A minibinder for a Pam3 plug gp18 domain protein

The target is a cyanophage baseplate Pam3 plug gp18 domain-containing protein from Erwiniaceae: MTITEIPLTPDNQLFDISINNIDYKMRIIWRESGWFLDLQNSDGADIIAGIPLVTGADLVAQYAYLQLGFGLWLFSDSSGNTAPGQYDLGYTAHLCIITEAA

The starting binder has 79 residues: NNFYRDADMGAEAAKREAYGFLKANPASEADRGEMLYLLGMYVAVSESKKLSESLKRNIQRAAAEGMMRVARRIERGNQ

The two are predicted to dock like this:
């Protein structure tokens, strides 16, 4: 098992990422009172849309039927903080990918 | 069930606690799988050289708290 941090900023962003040699896009957007993540294929079509970035569980656990082969976790420097504020992303809130070792 | 009381217990102690718990308590495949996944996270972060010490401790704490929640769920299911 390998844990890798995705370096984020507290900005709306869209970027390419390779996980287990599969190309994805990730779109991260602040919406009213929370950060949300869309996981997209390499063509920009949504695989999973509107994942709330919260702590305490694997963000894709309910999507096990998709067999993505990785987990997504948000960790906060502040104990008990379930959701990052608008300016916390990439500073006190850290998005991590969980993969099996090759 | 001491997972959450010592976030710094170390990888070998975490393995002993989780495997010992699962050996002593009947669990569904899903609950067993979740416990072992969280144990894997705890162990893996201990070996990381790229994560900051603050983030490592946060991940260890989150994994330990998660294992405790799974343990409590298993125990309630066996009552």
């Amino acid at each position: 098992m390998t844990i890798t941090e995705i370096p984020l900023t507290p900005d709306n962003q869209l970027f390419d990422i390779s996980i287990n040699n599969i190309d994805y896009k990730m779109r991260i957007i602040w919406r009213e009172s929370g950060w949300f993540l869309d996981l997209q294929n390499s063509d920009g079509a949504d695989i999973i849309a509107g994942i709330p970035l919260v702590t305490g569980a694997d963000l894709v656990a309910q999507y096990a039927y998709l067999q993505l082969g990785f987990g997504l976790w948000l960790f906060s420097d502040s104990s008990g903080n379930t959701a990052p504020g608008q300016y916390d992303l990439g500073y006190t809130a850290h998005l991590c990918i969980i993969t099996e070792a090759a | 069930n001491n997972f959450y009381r010592d976030a710094d217990m170390g990888a070998e102690a975490a393995k002993r606690e989780a495997y010992g718990f699962l050996k002593a308590n009947p669990a569904s495949e899903a609950d067993r799988g979740e416990m072992l996944y969280l144990l894997g996270m705890y162990v893996a972060v201990s070996e990381s050289k790229k994560l900051s010490e603050s983030l490592k401790r946060n991940i260890q704490r989150a994994a330990a708290e998660g294992m405790m929640r799974v343990a409590r769920r298993i125990e309630r299911g066996n009552q």

The site spans target strands bearing Ile3, Glu5, Trp73, Phe75, His94 and Ile98, along with loop residues Met1, Gly56 and Asp77. The binder meets it mainly through helices 2 and 3. All structures and binding effects here are computed, not measured. Each mutant is compared with the template, the best design so far, and every edit is on the binder.

The first mutant changes Tyr37 to Trp in helix 2, where tyrosine rests against target Met1, Trp73 and Ile98 and hydrogen-bonds to Trp73. What this edit does is sharply reduce predicted binding. Tryptophan keeps Met1 and Ile98 but loses both interactions with Trp73, suggesting that tyrosine's shape and hydroxyl matter more than ring size.

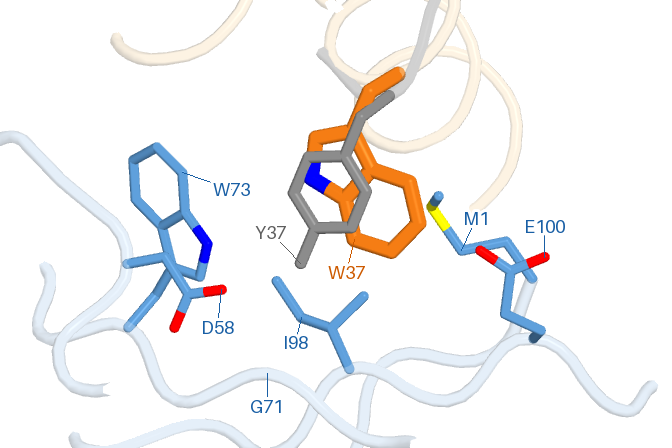
Tyr37 (gray) to Trp (orange), with target residues in blue, including Met1, Trp73 and Ile98. Throughout, dashed lines are the polar contacts of just the one model drawn; some don't hold up in repeat predictions, and the text doesn't count them.

Ile59 to Lys replaces a helix 3 residue lying against target Ile3 and Phe75. In this mutant, interaction with the target is expected to be strongly disfavored. No reliable bound arrangement emerges, but the likely cost is burying a charge against nonpolar side chains.

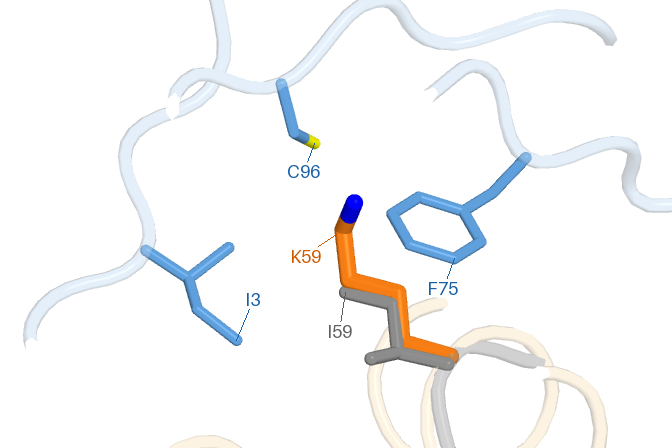
Ile59 to Lys, overlaid on the template's pose, with target Ile3, Phe75 and Cys96.

Val45 to Trp enlarges a helix 2 residue that touches target Ile3. For this binder, modelled association is on par with the template. Tryptophan finds no steady partner, so position 45 probably contributes little. Elsewhere, binder Tyr37 gains a hydrogen bond to target Asp58, while binder Met41 loses target Ile98.

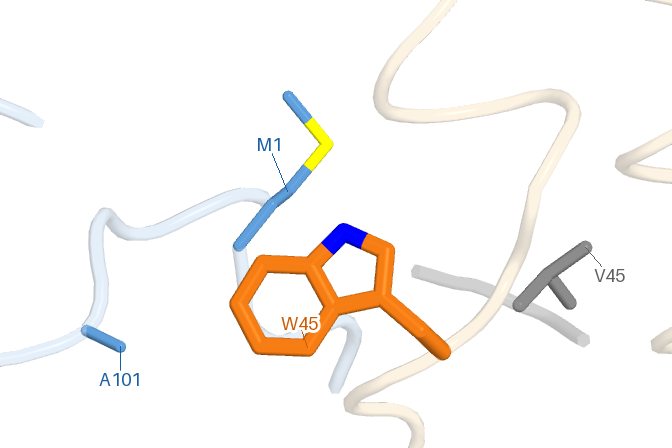
Val45 to Trp, with the template overlaid on the mutant's pose, near target Met1 and Ala101.

Leu51 to Tyr alters a loop residue that also touches target Ile3. Predicted affinity improves over the template. Tyrosine keeps that contact and adds a hydrogen bond to the Ile3 backbone, plausibly anchoring the loop to the strand. Binder Tyr37 also engages target Asp58. This mutant becomes the template.

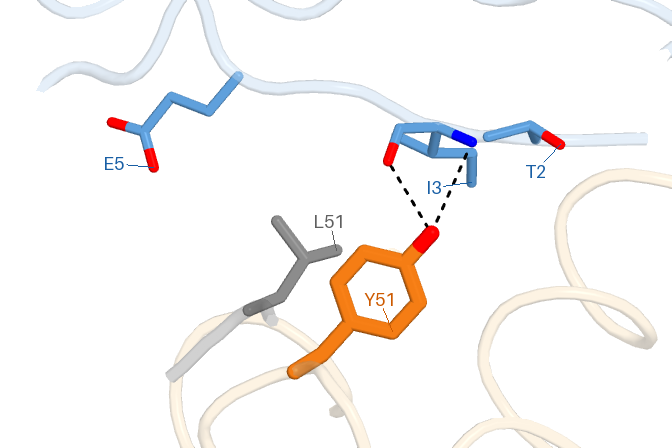
Leu51 to Tyr, with target Thr2, Ile3 and Glu5.

Asn58 to Ser shortens a helix 3 residue hydrogen-bonded to target Asp77. With this edit on the binder, computed binding is up. Serine keeps that bond and also bonds to the backbone of target Ser76. Asparagine made both bonds in the starting design, so the advantage may lie in an easier fit. The edit is carried forward.

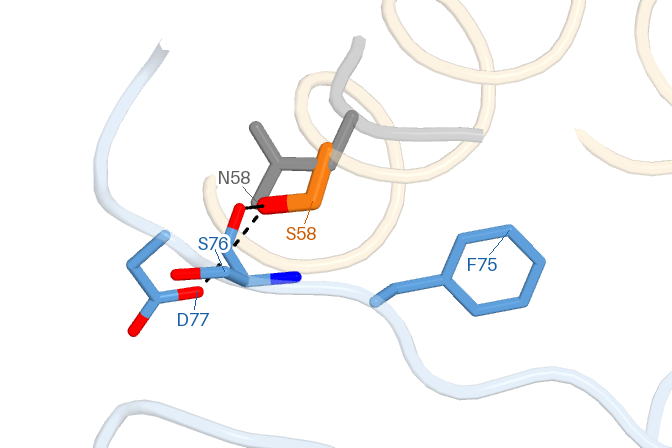
Asn58 to Ser, with target Phe75, Ser76 and Asp77.

Gly66 to Asn adds a side chain in helix 3, where glycine has no lasting target contact. The mutant is predicted to keep roughly the template's affinity. Asparagine bonds to the backbone of target Gly56 and leans on target Trp73, yet these contacts bring no evident benefit, and the edit is not kept.

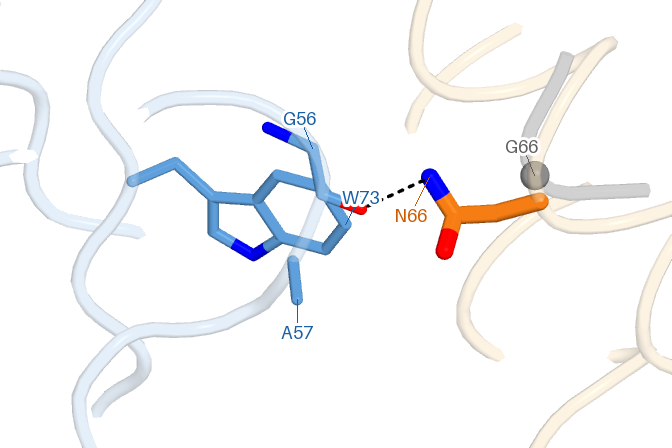
Gly66 to Asn, with target Gly56, Ala57 and Trp73.

Val45 to Ala trims a residue that now only grazes target Ile3. What this does, essentially, is leave predicted binding as it was. Alanine grazes Ile3 too, supporting the view that this position is peripheral. The template keeps valine.

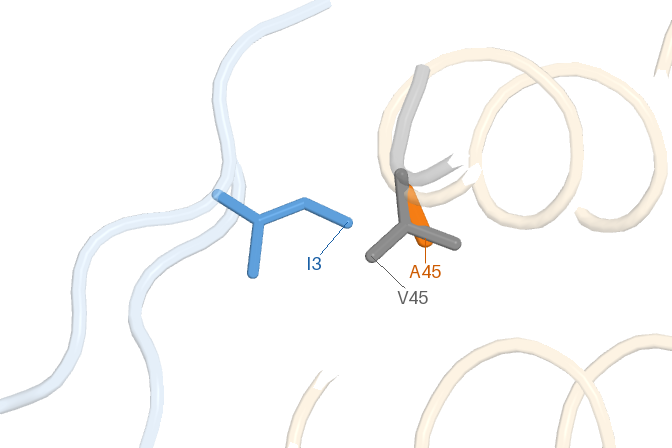
Val45 to Ala, with target Ile3.

The next mutant combines Leu55 to Val, Ile59 to His and Arg69 to Asn in helix 3. Leucine touches target Glu5 and His94, isoleucine meets target Ile3 and Phe75, and arginine bonds to the backbone of target Gly56. Under these edits, modelled interaction is heavily disfavored. The binder cannot be placed with confidence. Another polar residue at 59 is a plausible cause, but the three effects cannot be separated.

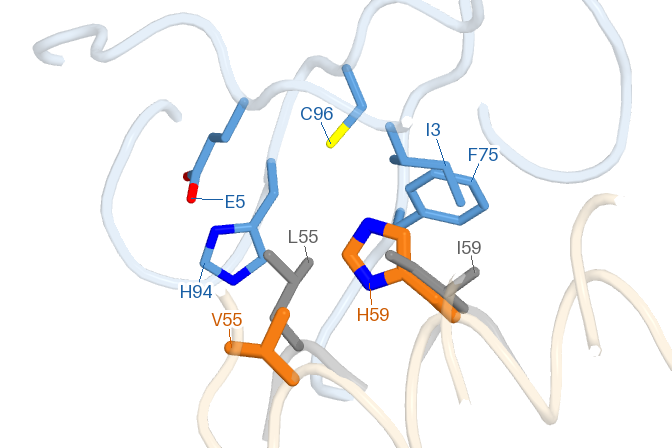
Leu55 to Val and Ile59 to His, overlaid on the template's pose, with target Ile3, Glu5, Phe75 and His94.

Tyr51 to Glu replaces the loop residue that lies against target Ile3 and bonds to its backbone. For this binder, predicted association is disfavored relative to the template. Glutamate hardly reaches Ile3 and the bond disappears; a charged group is probably a poor cover for this nonpolar side chain.

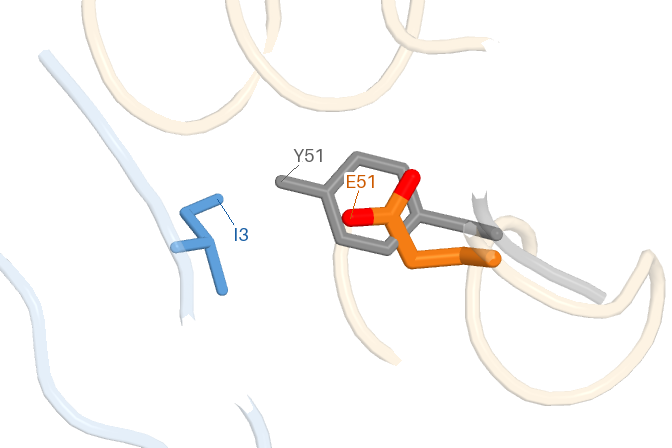
Tyr51 to Glu, with target Ile3.

Ser58 to Tyr puts a ring where serine bonds to target Asp77 and the Ser76 backbone. Computed affinity is greatly diminished. Tyrosine presses against both residues and trades serine's bonds for one to the Asp77 backbone, while binder Arg61 loses its bond to Ser76. The ring likely crowds this polar corner.

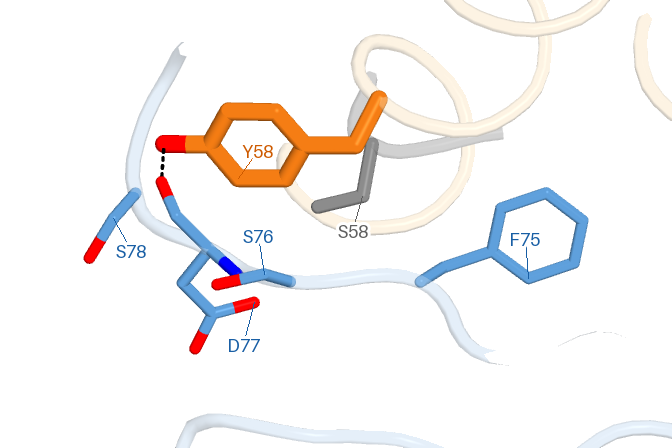
Ser58 to Tyr, with target Phe75, Ser76, Asp77 and Ser78.

Val45 to Ala, Tyr51 to Leu and Ser54 to Arg come together. Valine brushes target Ile3, tyrosine touches and bonds to it, and serine, in helix 3, scarcely reaches target Asp77. With these edits on the binder, predicted binding is up. Arginine forms a salt bridge with Asp77, alanine still brushes Ile3, and leucine touches Ile3 without the hydrogen bond. Binder Ala44 and Leu55 gain contacts with target Ile3 and Cys96, respectively. Pairing opposite charges may help, though no mutant isolates that edit. All three enter the template.

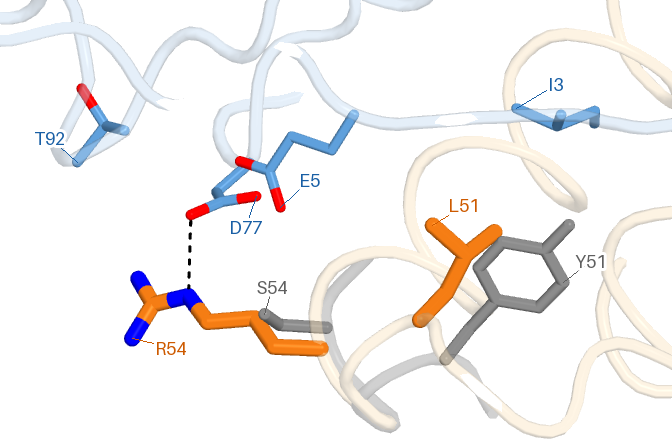
Tyr51 to Leu and Ser54 to Arg, with target Ile3, Glu5 and Asp77.

Gln60 to Arg, Glu65 to Gln and Gly66 to Asn all fall in helix 3. Of the old residues, only glutamate makes even a faint contact, with target Ser79. The mutant is expected to keep about the same affinity. Arginine finds no steady partner, the new glutamine skims Ser79, and asparagine again meets target Gly56 and Trp73. These positions appear tolerant, and the template stands.

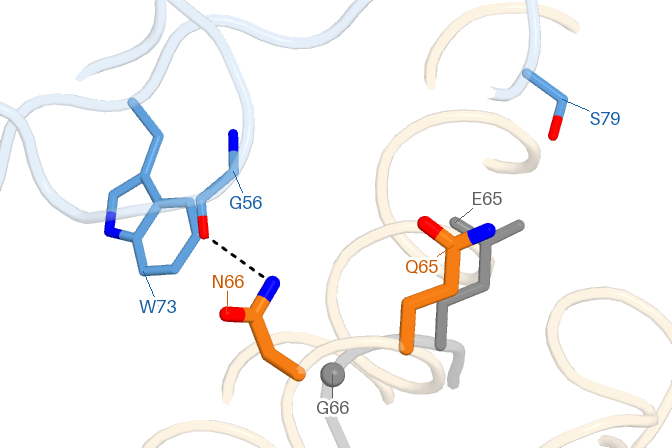
Gly66 to Asn and Glu65 to Gln, with target Gly56, Trp73 and Ser79.

Leu55 to His changes a residue nestled against target Glu5, His94 and Cys96. What this edit does is reduce modelled binding severely. Histidine keeps the first two contacts and bonds to Glu5, but loses Cys96. Binder Leu51 also leaves target Ile3, and binder Arg61 loses its bond to target Asp77. The new hydrogen bond apparently cannot replace leucine's nonpolar fit.

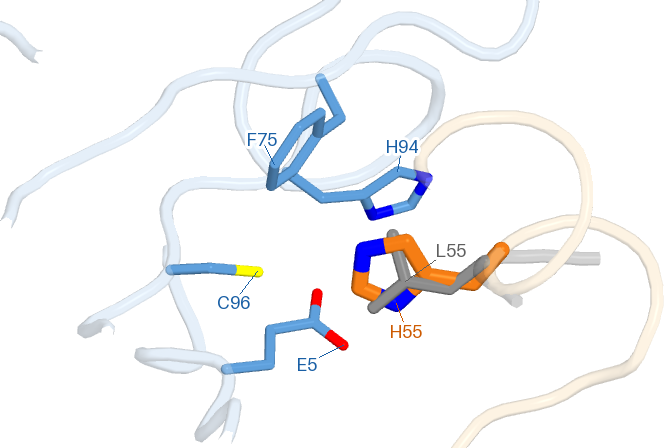
Leu55 to His, with target Glu5, Phe75, His94 and Cys96.

Another mutant joins Tyr37 to Asn, Gly40 to Trp and Ala62 to Trp. In helix 2, tyrosine engages target Met1, Trp73 and Ile98 while glycine skims Met1; in helix 3, alanine sits against target Phe75. Under these edits, interaction is predicted to be disfavored. Binder Trp40 covers target Met1 and binder Trp62 spans target Gly56, Trp73 and Phe75, but asparagine only grazes Met1 and Trp73. Losing tyrosine may outweigh the added contacts, although either tryptophan could also be costly.

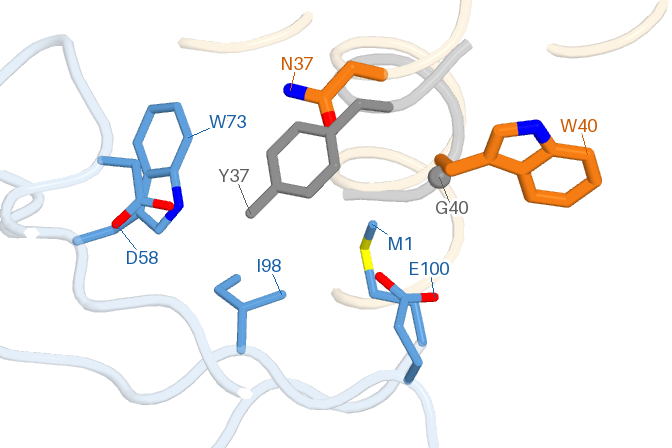
Tyr37 to Asn and Gly40 to Trp, with target Met1, Trp73 and Ile98.

Gly66 to Asn returns alone on the current template, where glycine still lacks a steady partner. For this binder, computed association is on par with the template. The contacts with target Gly56 and Trp73 reappear, perhaps only repaying the cost of stripping water from the amide. Glycine stays.

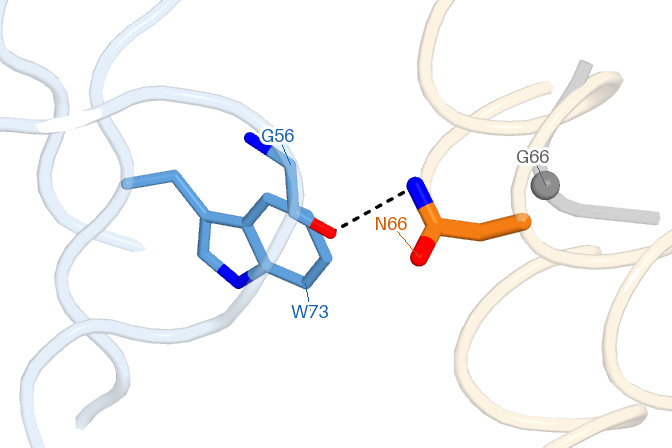
Gly66 to Asn, with target Gly56 and Trp73.

Tyr37 to Ile, Ala44 to Gln and Leu55 to Thr span both helices. On the target, tyrosine meets Met1, Trp73 and Ile98, alanine meets Met1 and Ile3, and leucine meets Glu5, His94 and Cys96. Predicted affinity is diminished versus the template. The new isoleucine merely brushes Met1, glutamine keeps only Ile3, and threonine bonds to Glu5 and His94 but loses Cys96. Polar bonds again seem not to offset lost packing, though no single edit can be blamed.

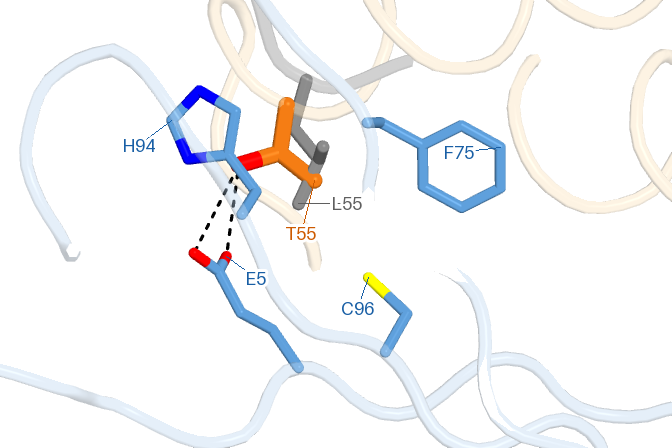
Leu55 to Thr, with target Glu5, Phe75, His94 and Cys96.

The best design overall carries Val45 to Ala, Ser54 to Arg and Asn58 to Ser, and is predicted to bind far better than the start, with a confidently modelled interface: NNFYRDADMGAEAAKREAYGFLKANPASEADRGEMLYLLGMYVAASESKKLSERLKRSIQRAAAEGMMRVARRIERGNQ

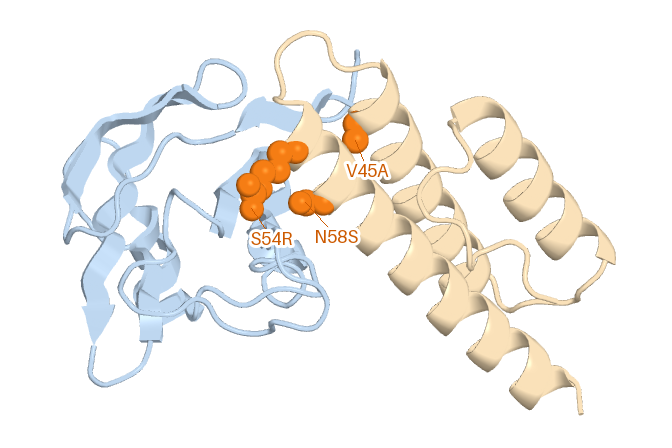
The final complex, with the target pale blue, the binder pale orange and side chains that differ from the start as orange spheres.

For this target, the predictions favor a fitted, largely nonpolar face over the strands. Binder Tyr37 supplies a ring and a hydrogen bond at target Trp73, while aliphatic Leu55 covers target His94 and Cys96, and binder Ile59 covers target Ile3 and Phe75. Binder Met41, Ala44 and Ala62 complete this face, though none is tested alone. Position 51 suits leucine or tyrosine, with tyrosine ahead in the direct comparison.

Beside target Asp77, the predictions favor a small polar serine at binder position 58, and the best design adds a salt bridge from its Arg54 and bonds to the target backbone from its Arg61. Binder positions 45, 60, 65 and 66 tolerate the edits tried. The changes to avoid, by these predictions, are charged or polar residues at 55 and 59, glutamate at 51, a bulky ring at 58 and the loss of Tyr37.